The target was a DUF3077 domain-containing protein from Pseudomonas.

Target sequence: MTKVTPGSPHNFEENLVRVSELLRCAAATAYETCDQLTGQKRDLVCSVMHLVEMAQGLVERSLTSVEVR

Starting antibody Fv, numbered sequentially along each chain: VH: EVQLLESGGGLVQPGGSLRLSCAASGFTLSSYEMSWVRQAPGKGLEWVSSILLLGGAKYYADSVKGRFTISRDNSKNTLYLQMNSLRAEDTAVYYCARTADFRRSRGRQIDVWGQGTTVTVSS VL: QAVLTQPASLSASPGASASLTCTLRSGIYVLWKSIYWYQQKPGSPPQYLLRYLDDSSKQQGSGVPSRFSGSKDASANAGILLISGLQSEDEADYYCMIDHIFFNVFGGGTKLTVL

Modelled complex:
Amino acid sequence: MTKVTPGSPHNFEENLVRVSELLRCAAATAYETCDQLTGQKRDLVCSVMHLVEMAQGLVERSLTSVEVR
Amino acid sequence: EVQLLESGGGLVQPGGSLRLSCAASGFTLSSYEMSWVRQAPGKGLEWVSSILLLGGAKYYADSVKGRFTISRDNSKNTLYLQMNSLRAEDTAVYYCARTADFRRSRGRQIDVWGQGTTVTVSS
Amino acid sequence: QAVLTQPASLSASPGASASLTCTLRSGIYVLWKSIYWYQQKPGSPPQYLLRYLDDSSKQQGSGVPSRFSGSKDASANAGILLISGLQSEDEADYYCMIDHIFFNVFGGGTKLTVL
């Protein structure tokens, strides 16, 4: 049985990069869904894309803070 | 060193097909987000397609969606663009492009460009 | 409506400064987007110049002189490439780019002439 070590050190920078990539995939999924919708449903999904873009900006700024350290 | 070399361009009639190749050297192609960017004669740059790292997700500009397919062969370290149902407006120089490693650069700039391969769609 | 709009041409004298603008379409907020700039000379592929998100998150491309810099005008919803101390070799086409959602979007380009 393979041992799983809870709490293994994580590269904080590596996790932020992974989050950024996940957000890109989430944005792409929302974009494809938005392209299939109209009206209020489209507006709601497009709002998700905007929130994802804001989150991506925060990740980028956070990566700058890690480098300074 | 780090290089991208495109090939497979040429003259083709409307409705025809071409497959562009981009041989990568000096780095592992599957470790980077890769793109095709084109430039029509006397015109600006236009993003065509990208293949992302996570899940190998593929995305296309509306102008080529359904006609072009981006792919890669990791064993050959080569990126491809299959172009079907070609139109006169597809006439351009096609650049292979590597997006910088976000971990190192804090951005998603295109940091390596190939020299380009010319596709001419004309009867 | 184009996602990114750049003036088609700009002229400036050697030693002067040029301010190249890149205006984002309504609905895309410039303050949340990194703006990437590329230079292209005739017969050559584009080359990366710099990225600007804000003063704490920016990056100069390798070998790019410090007289090239980025900024933003939030009231105009625009990114700005400033080239100071213009030299004849700065005559080129300049493209802005954003990573919008999952795809790269380029402006139409500005041809800078150094008279």

All structures and binding outcomes here were computed, not measured.

The first mutant carried VH S105G + VL L53R, and predicted binding suffered. In the starting design, VL Leu53 in CDR-L2 rested against the target's Glu60 and Arg61, while VH Ser105 in CDR-H3 had no lasting contact. The mutant could not be placed reliably on the target, so neither mutation could be singled out. The start remained the working design.

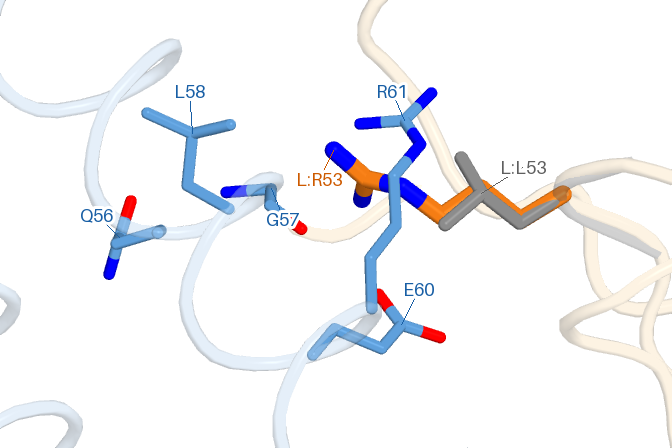
VL L53R is overlaid on the earlier pose near target Glu60 and Arg61, with the old side chain gray, the new one orange and target residues blue. These views use one predicted model apiece and draw its polar contacts as dashes; the text goes by what most predictions agree on, which may be fewer bonds.

VL L53N, on its own, was predicted to be inconsequential. Asparagine gave up the packing on target Glu60 and only grazed Arg61, while VH Arg106 gained a hydrogen bond to the backbone of target Leu63. Perhaps the leucine mattered little, or the new bond compensated. The leucine stayed.

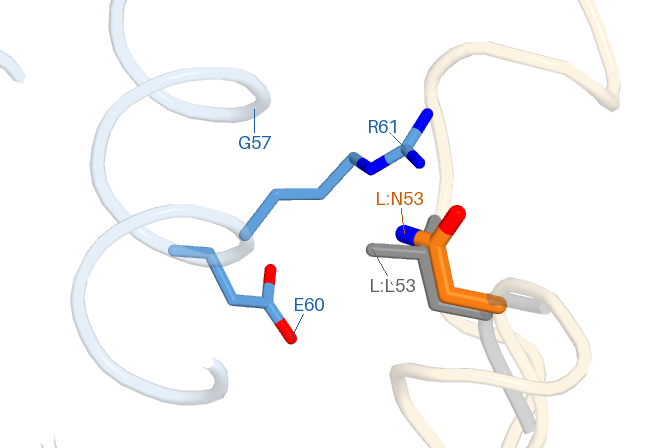
VL L53N is shown beside target Gly57, Glu60 and Arg61.

With VL I101A, in CDR-L3, predicted binding went up. Isoleucine had lain against target Ala27 and Tyr31. Alanine kept only Tyr31, and VH Leu54 lost its contact with target Glu21. Those losses did not explain the gain, though a branched side chain may have been too bulky so close to the helix. This became the working design.

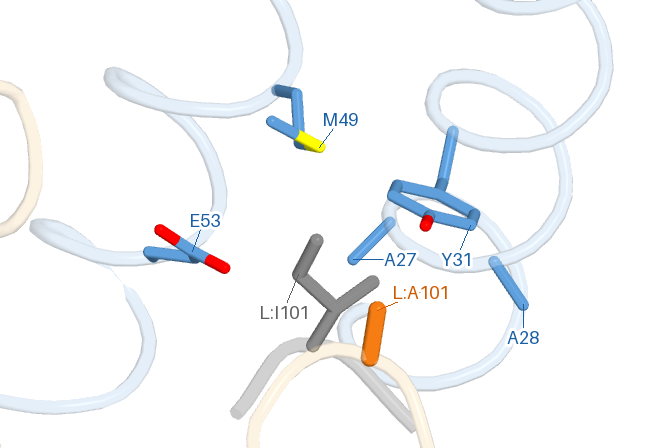
VL I101A is shown with target Ala27, Tyr31 and Glu53.

For VH F102L, in CDR-H3, the computed direction was upward. Phenylalanine had pressed on target Val17, Ser20 and Leu63, which leucine only brushed. Meanwhile VH Arg106 hydrogen-bonded to the backbone of target Leu63, and VL Ala101 reached target Ala28. The smaller hydrophobic residue possibly let the rest of the interface settle. The mutation was carried forward.

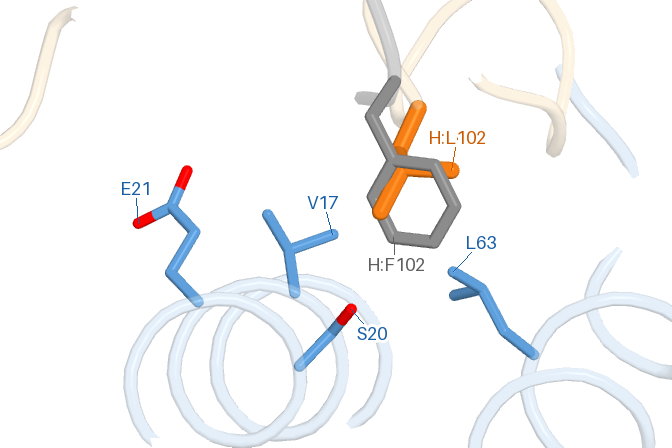
VH F102L is shown with target Val17, Ser20 and Leu63.

The same loop was then changed by VH R108K, and a severe impairment of predicted binding followed. Arginine had hydrogen-bonded to target Ser20 and lain against target Arg24, despite their like charges. Lysine did neither, merely skimming target Glu60, and VL Arg51 lost its salt bridge to that glutamate. Positive charge alone apparently could not replace the flat, hydrogen-bonding guanidinium group. The mutant was dropped.

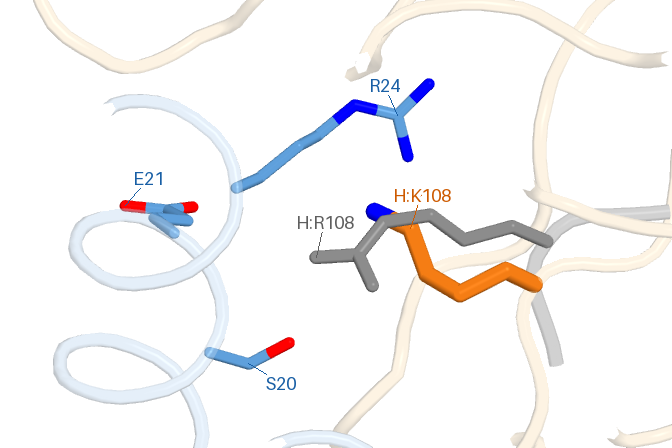
VH R108K is shown with target Ser20, Glu21 and Arg24.

The computed verdict on VH E33R, in CDR-H1, was strongly detrimental. Glutamate had formed a salt bridge with target Arg24, and with arginine no dependable binding arrangement emerged. Reversing the charge probably turned attraction into repulsion, and the working design kept its glutamate.

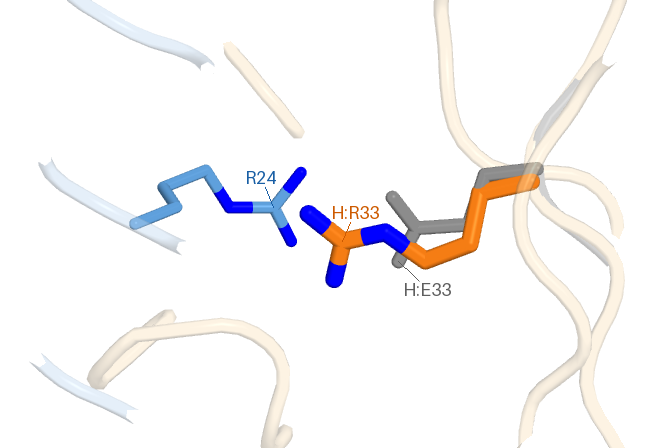
VH E33R is overlaid on the earlier pose beside target Arg24.

With VL F102A + F103R, predicted binding rose sharply. In CDR-L3, VL Phe102 had covered target Arg24, Cys25 and Ala28, whereas alanine hardly reached the target. VL Arg103 preserved its predecessor's packing on target Tyr31 and added a salt bridge to Glu32. Elsewhere, VH Asp62 gained a hydrogen bond to target Tyr31 and VL Asp99 packed against target Arg24, although the bridge from VL Arg51 to target Glu60 was lost. Reduced bulk, the new charge pair or both could have been responsible. Both mutations entered the working design.

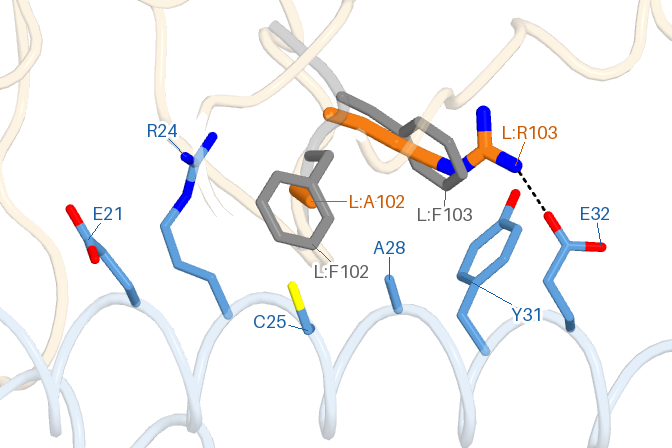
VL F102A + F103R is shown with target Arg24, Ala28, Tyr31 and Glu32.

VH R104T moved predicted binding in neither direction. Arginine and threonine alike made only glancing contact with target Val68, suggesting that this CDR-H3 side chain contributed little. The mutation was not retained.

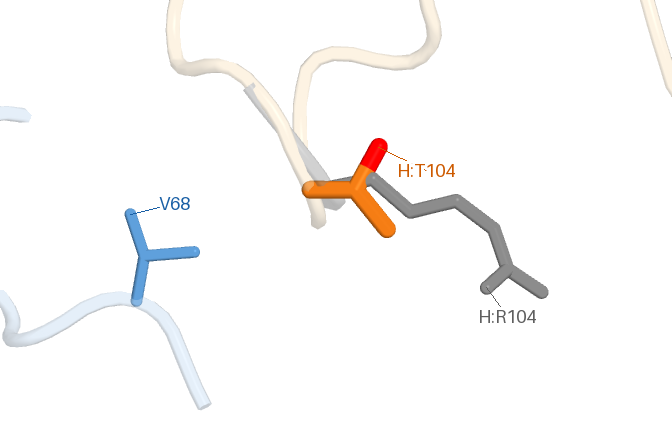
VH R104T is shown beside target Val68.

Two residues along, VH R106F impaired modelled binding. In the working design, this arginine formed a salt bridge with target Glu13 and hydrogen bonds to the backbone of target Leu63, Val66 and Glu67, where a helix gave way to a loop. Phenylalanine packed against Leu63 and Glu67 but could offer neither charge nor hydrogen bond donors, which likely explained the loss. The arginine stayed.

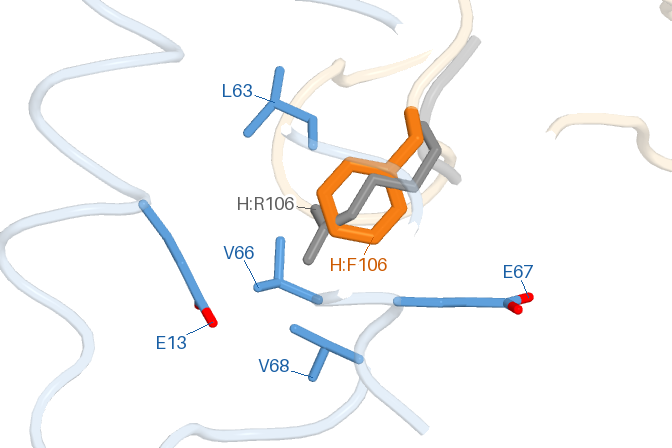
VH R106F is shown with target Glu13, Leu63, Val66 and Glu67.

VL D99W, in CDR-L3, was predicted to be highly detrimental. Aspartate had both packed against target Arg24 and paired with its charge, while tryptophan scarcely touched it. VH Asp62 also lost its bond to target Tyr31. As at VH Glu33, an acidic partner for the target's arginine seemed important, though the added bulk may also have hurt. The mutant was set aside.

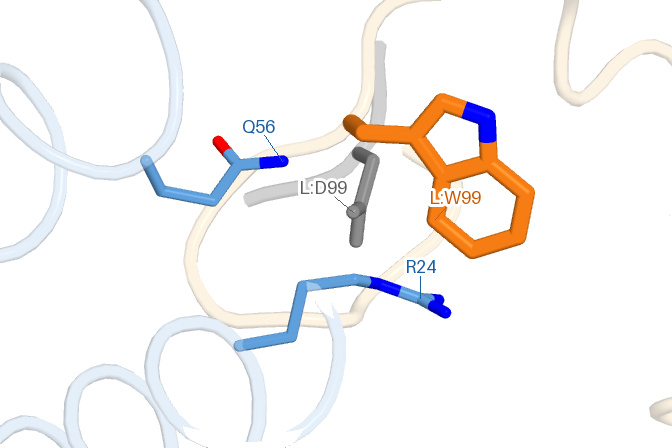
VL D99W is shown with target Arg24 and Gln56.

With VL R103I, predicted binding went down. Arginine's packing on target Tyr31 and its salt bridge to Glu32 both vanished, and isoleucine found no stable contact. This suggested that the site favored a long, positive side chain able to serve both target residues. The working design was unchanged.

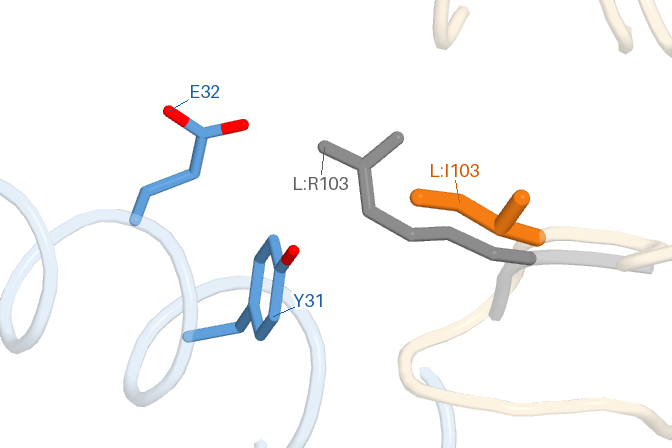
VL R103I is shown with target Tyr31 and Glu32.

For VL A101L, the predicted direction was downward. Alanine by now sat against target Ala27 and Tyr31, with its backbone hydrogen-bonded to target Glu53. Leucine kept the packing and even reached target Met49, but the backbone bond disappeared, as did the bond from VL Ser34 to target Glu60. A close approach seemed worth more than extra hydrophobic contact, and alanine was retained.

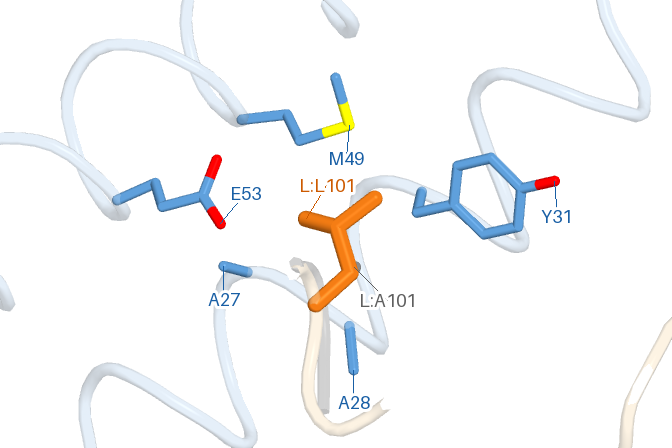
VL A101L is shown with target Ala27, Tyr31, Met49 and Glu53.

Changing the binder by VL A101K + A102S greatly weakened predicted binding. Lysine touched target Tyr31 and Met49 but, like leucine, lacked the backbone bond to Glu53. Serine, where alanine had made little contact, packed against target Arg24 and hydrogen-bonded to its backbone, while VL Asp99 stopped packing there. Crowding by the lysine was plausible, but its effect could not be separated from the serine's. Neither was kept.

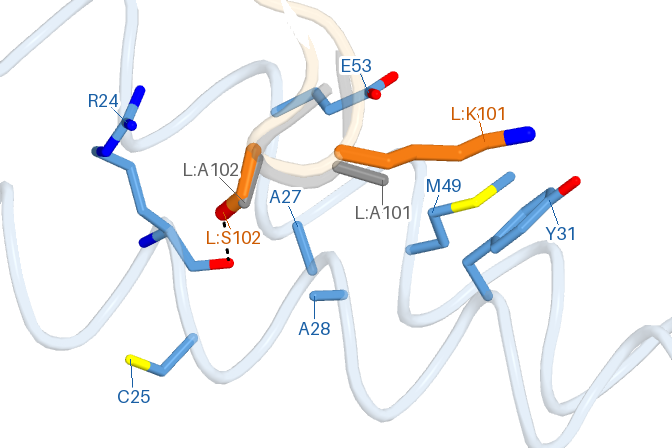
VL A101K + A102S is shown with target Arg24, Tyr31, Met49 and Glu53.

VL L31F, in CDR-L1, made no appreciable difference to computed binding. Leucine had hydrogen-bonded to target Arg61 through its backbone, and phenylalanine did the same. The ring added packing on that arginine without evident benefit, so the working design kept leucine.

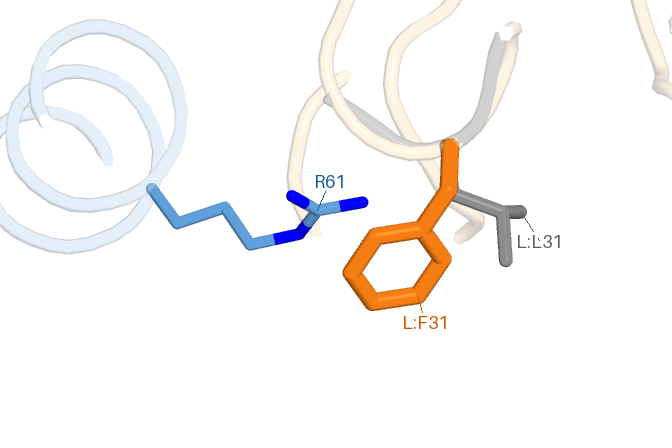
VL L31F is shown beside target Arg61.

With VH R108D, modelled binding fell. An acid might have been expected to pair with target Arg24, but aspartate made no persistent contact, and arginine's hold on target Ser20 and Arg24 was gone. It was probably too short to reach. Why it cost less than lysine was unclear, and it was not adopted.

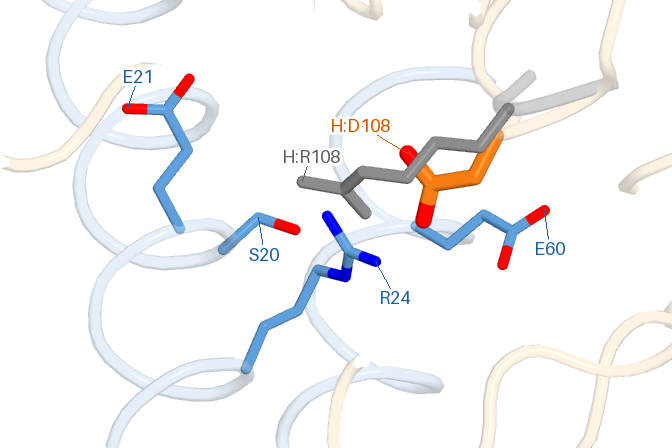
VH R108D is shown with target Ser20, Arg24 and Glu60.

VH R108G sent predicted binding steeply downward. Without a side chain, the contacts with target Ser20 and Arg24 disappeared, and VH Arg106 lost its links to target Glu13 and the Leu63 backbone. VH Arg108 may therefore have helped position its loop as well as gripping the target. It stayed in the working design.

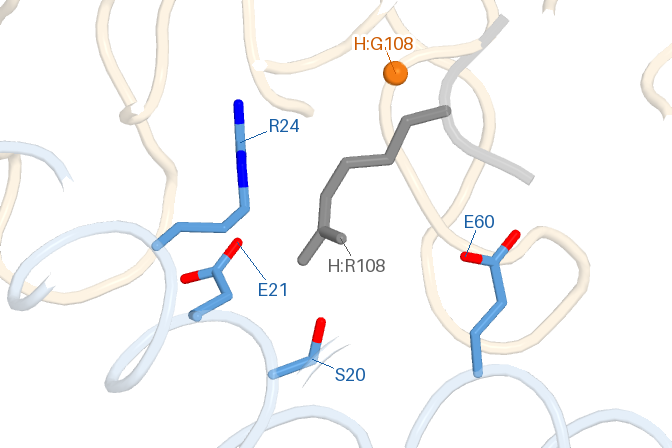
VH R108G is shown with target Ser20, Glu21 and Arg24.

The pair VH R103H + VL R103G brought a large loss of predicted binding. VH Arg103 had bridged to target Glu14 and packed on Val17, whereas histidine only rested against target Glu13. The VL glycine gave up target Tyr31 and Glu32 for a faint contact with Arg24. Losing salt bridges from both chains probably hurt, though each mutation's share was unknown. The pair was discarded.

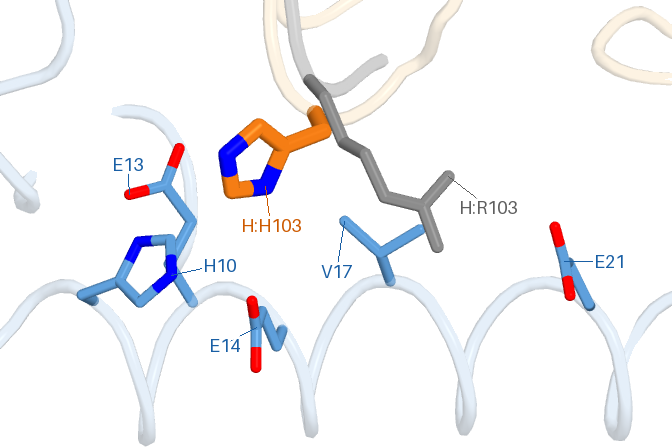
VH R103H is shown with target Glu13, Glu14 and Val17.

The best design of the series thus carried VH F102L with VL I101A + F102A + F103R. It was predicted to bind far better than the start, with a confidently modelled interface.

Its sequence: VH: EVQLLESGGGLVQPGGSLRLSCAASGFTLSSYEMSWVRQAPGKGLEWVSSILLLGGAKYYADSVKGRFTISRDNSKNTLYLQMNSLRAEDTAVYYCARTADLRRSRGRQIDVWGQGTTVTVSS VL: QAVLTQPASLSASPGASASLTCTLRSGIYVLWKSIYWYQQKPGSPPQYLLRYLDDSSKQQGSGVPSRFSGSKDASANAGILLISGLQSEDEADYYCMIDHAARNVFGGGTKLTVL

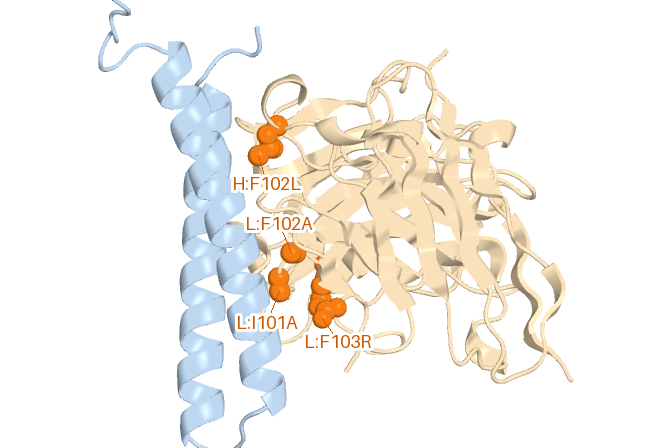
The whole final complex is shown with the target pale blue, the binder pale orange and the side chains that differ from the start as orange spheres.

What the predictions favored was, first, a specific setting for target Arg24: acids at VH 33 and VL 99, and arginine at VH 108 lying against it while bonding to target Ser20. They also favored arginines reaching the target's glutamates, from VH 106 to Glu13 and the backbone around Leu63, from VL 103 to Glu32 and, less certainly, from VH 103 to Glu14.

Against the helical surface, they preferred modest side chains: alanine at VL 101, leucine over phenylalanine at VH 102 and possibly alanine at VL 102, which was never changed alone. VH 104, VL 31 and VL 53 each tolerated a substitution without gain. The things to avoid were removing the acids around target Arg24, replacing the well-connected arginines, even with lysine at VH 108, and adding bulk at VL 101.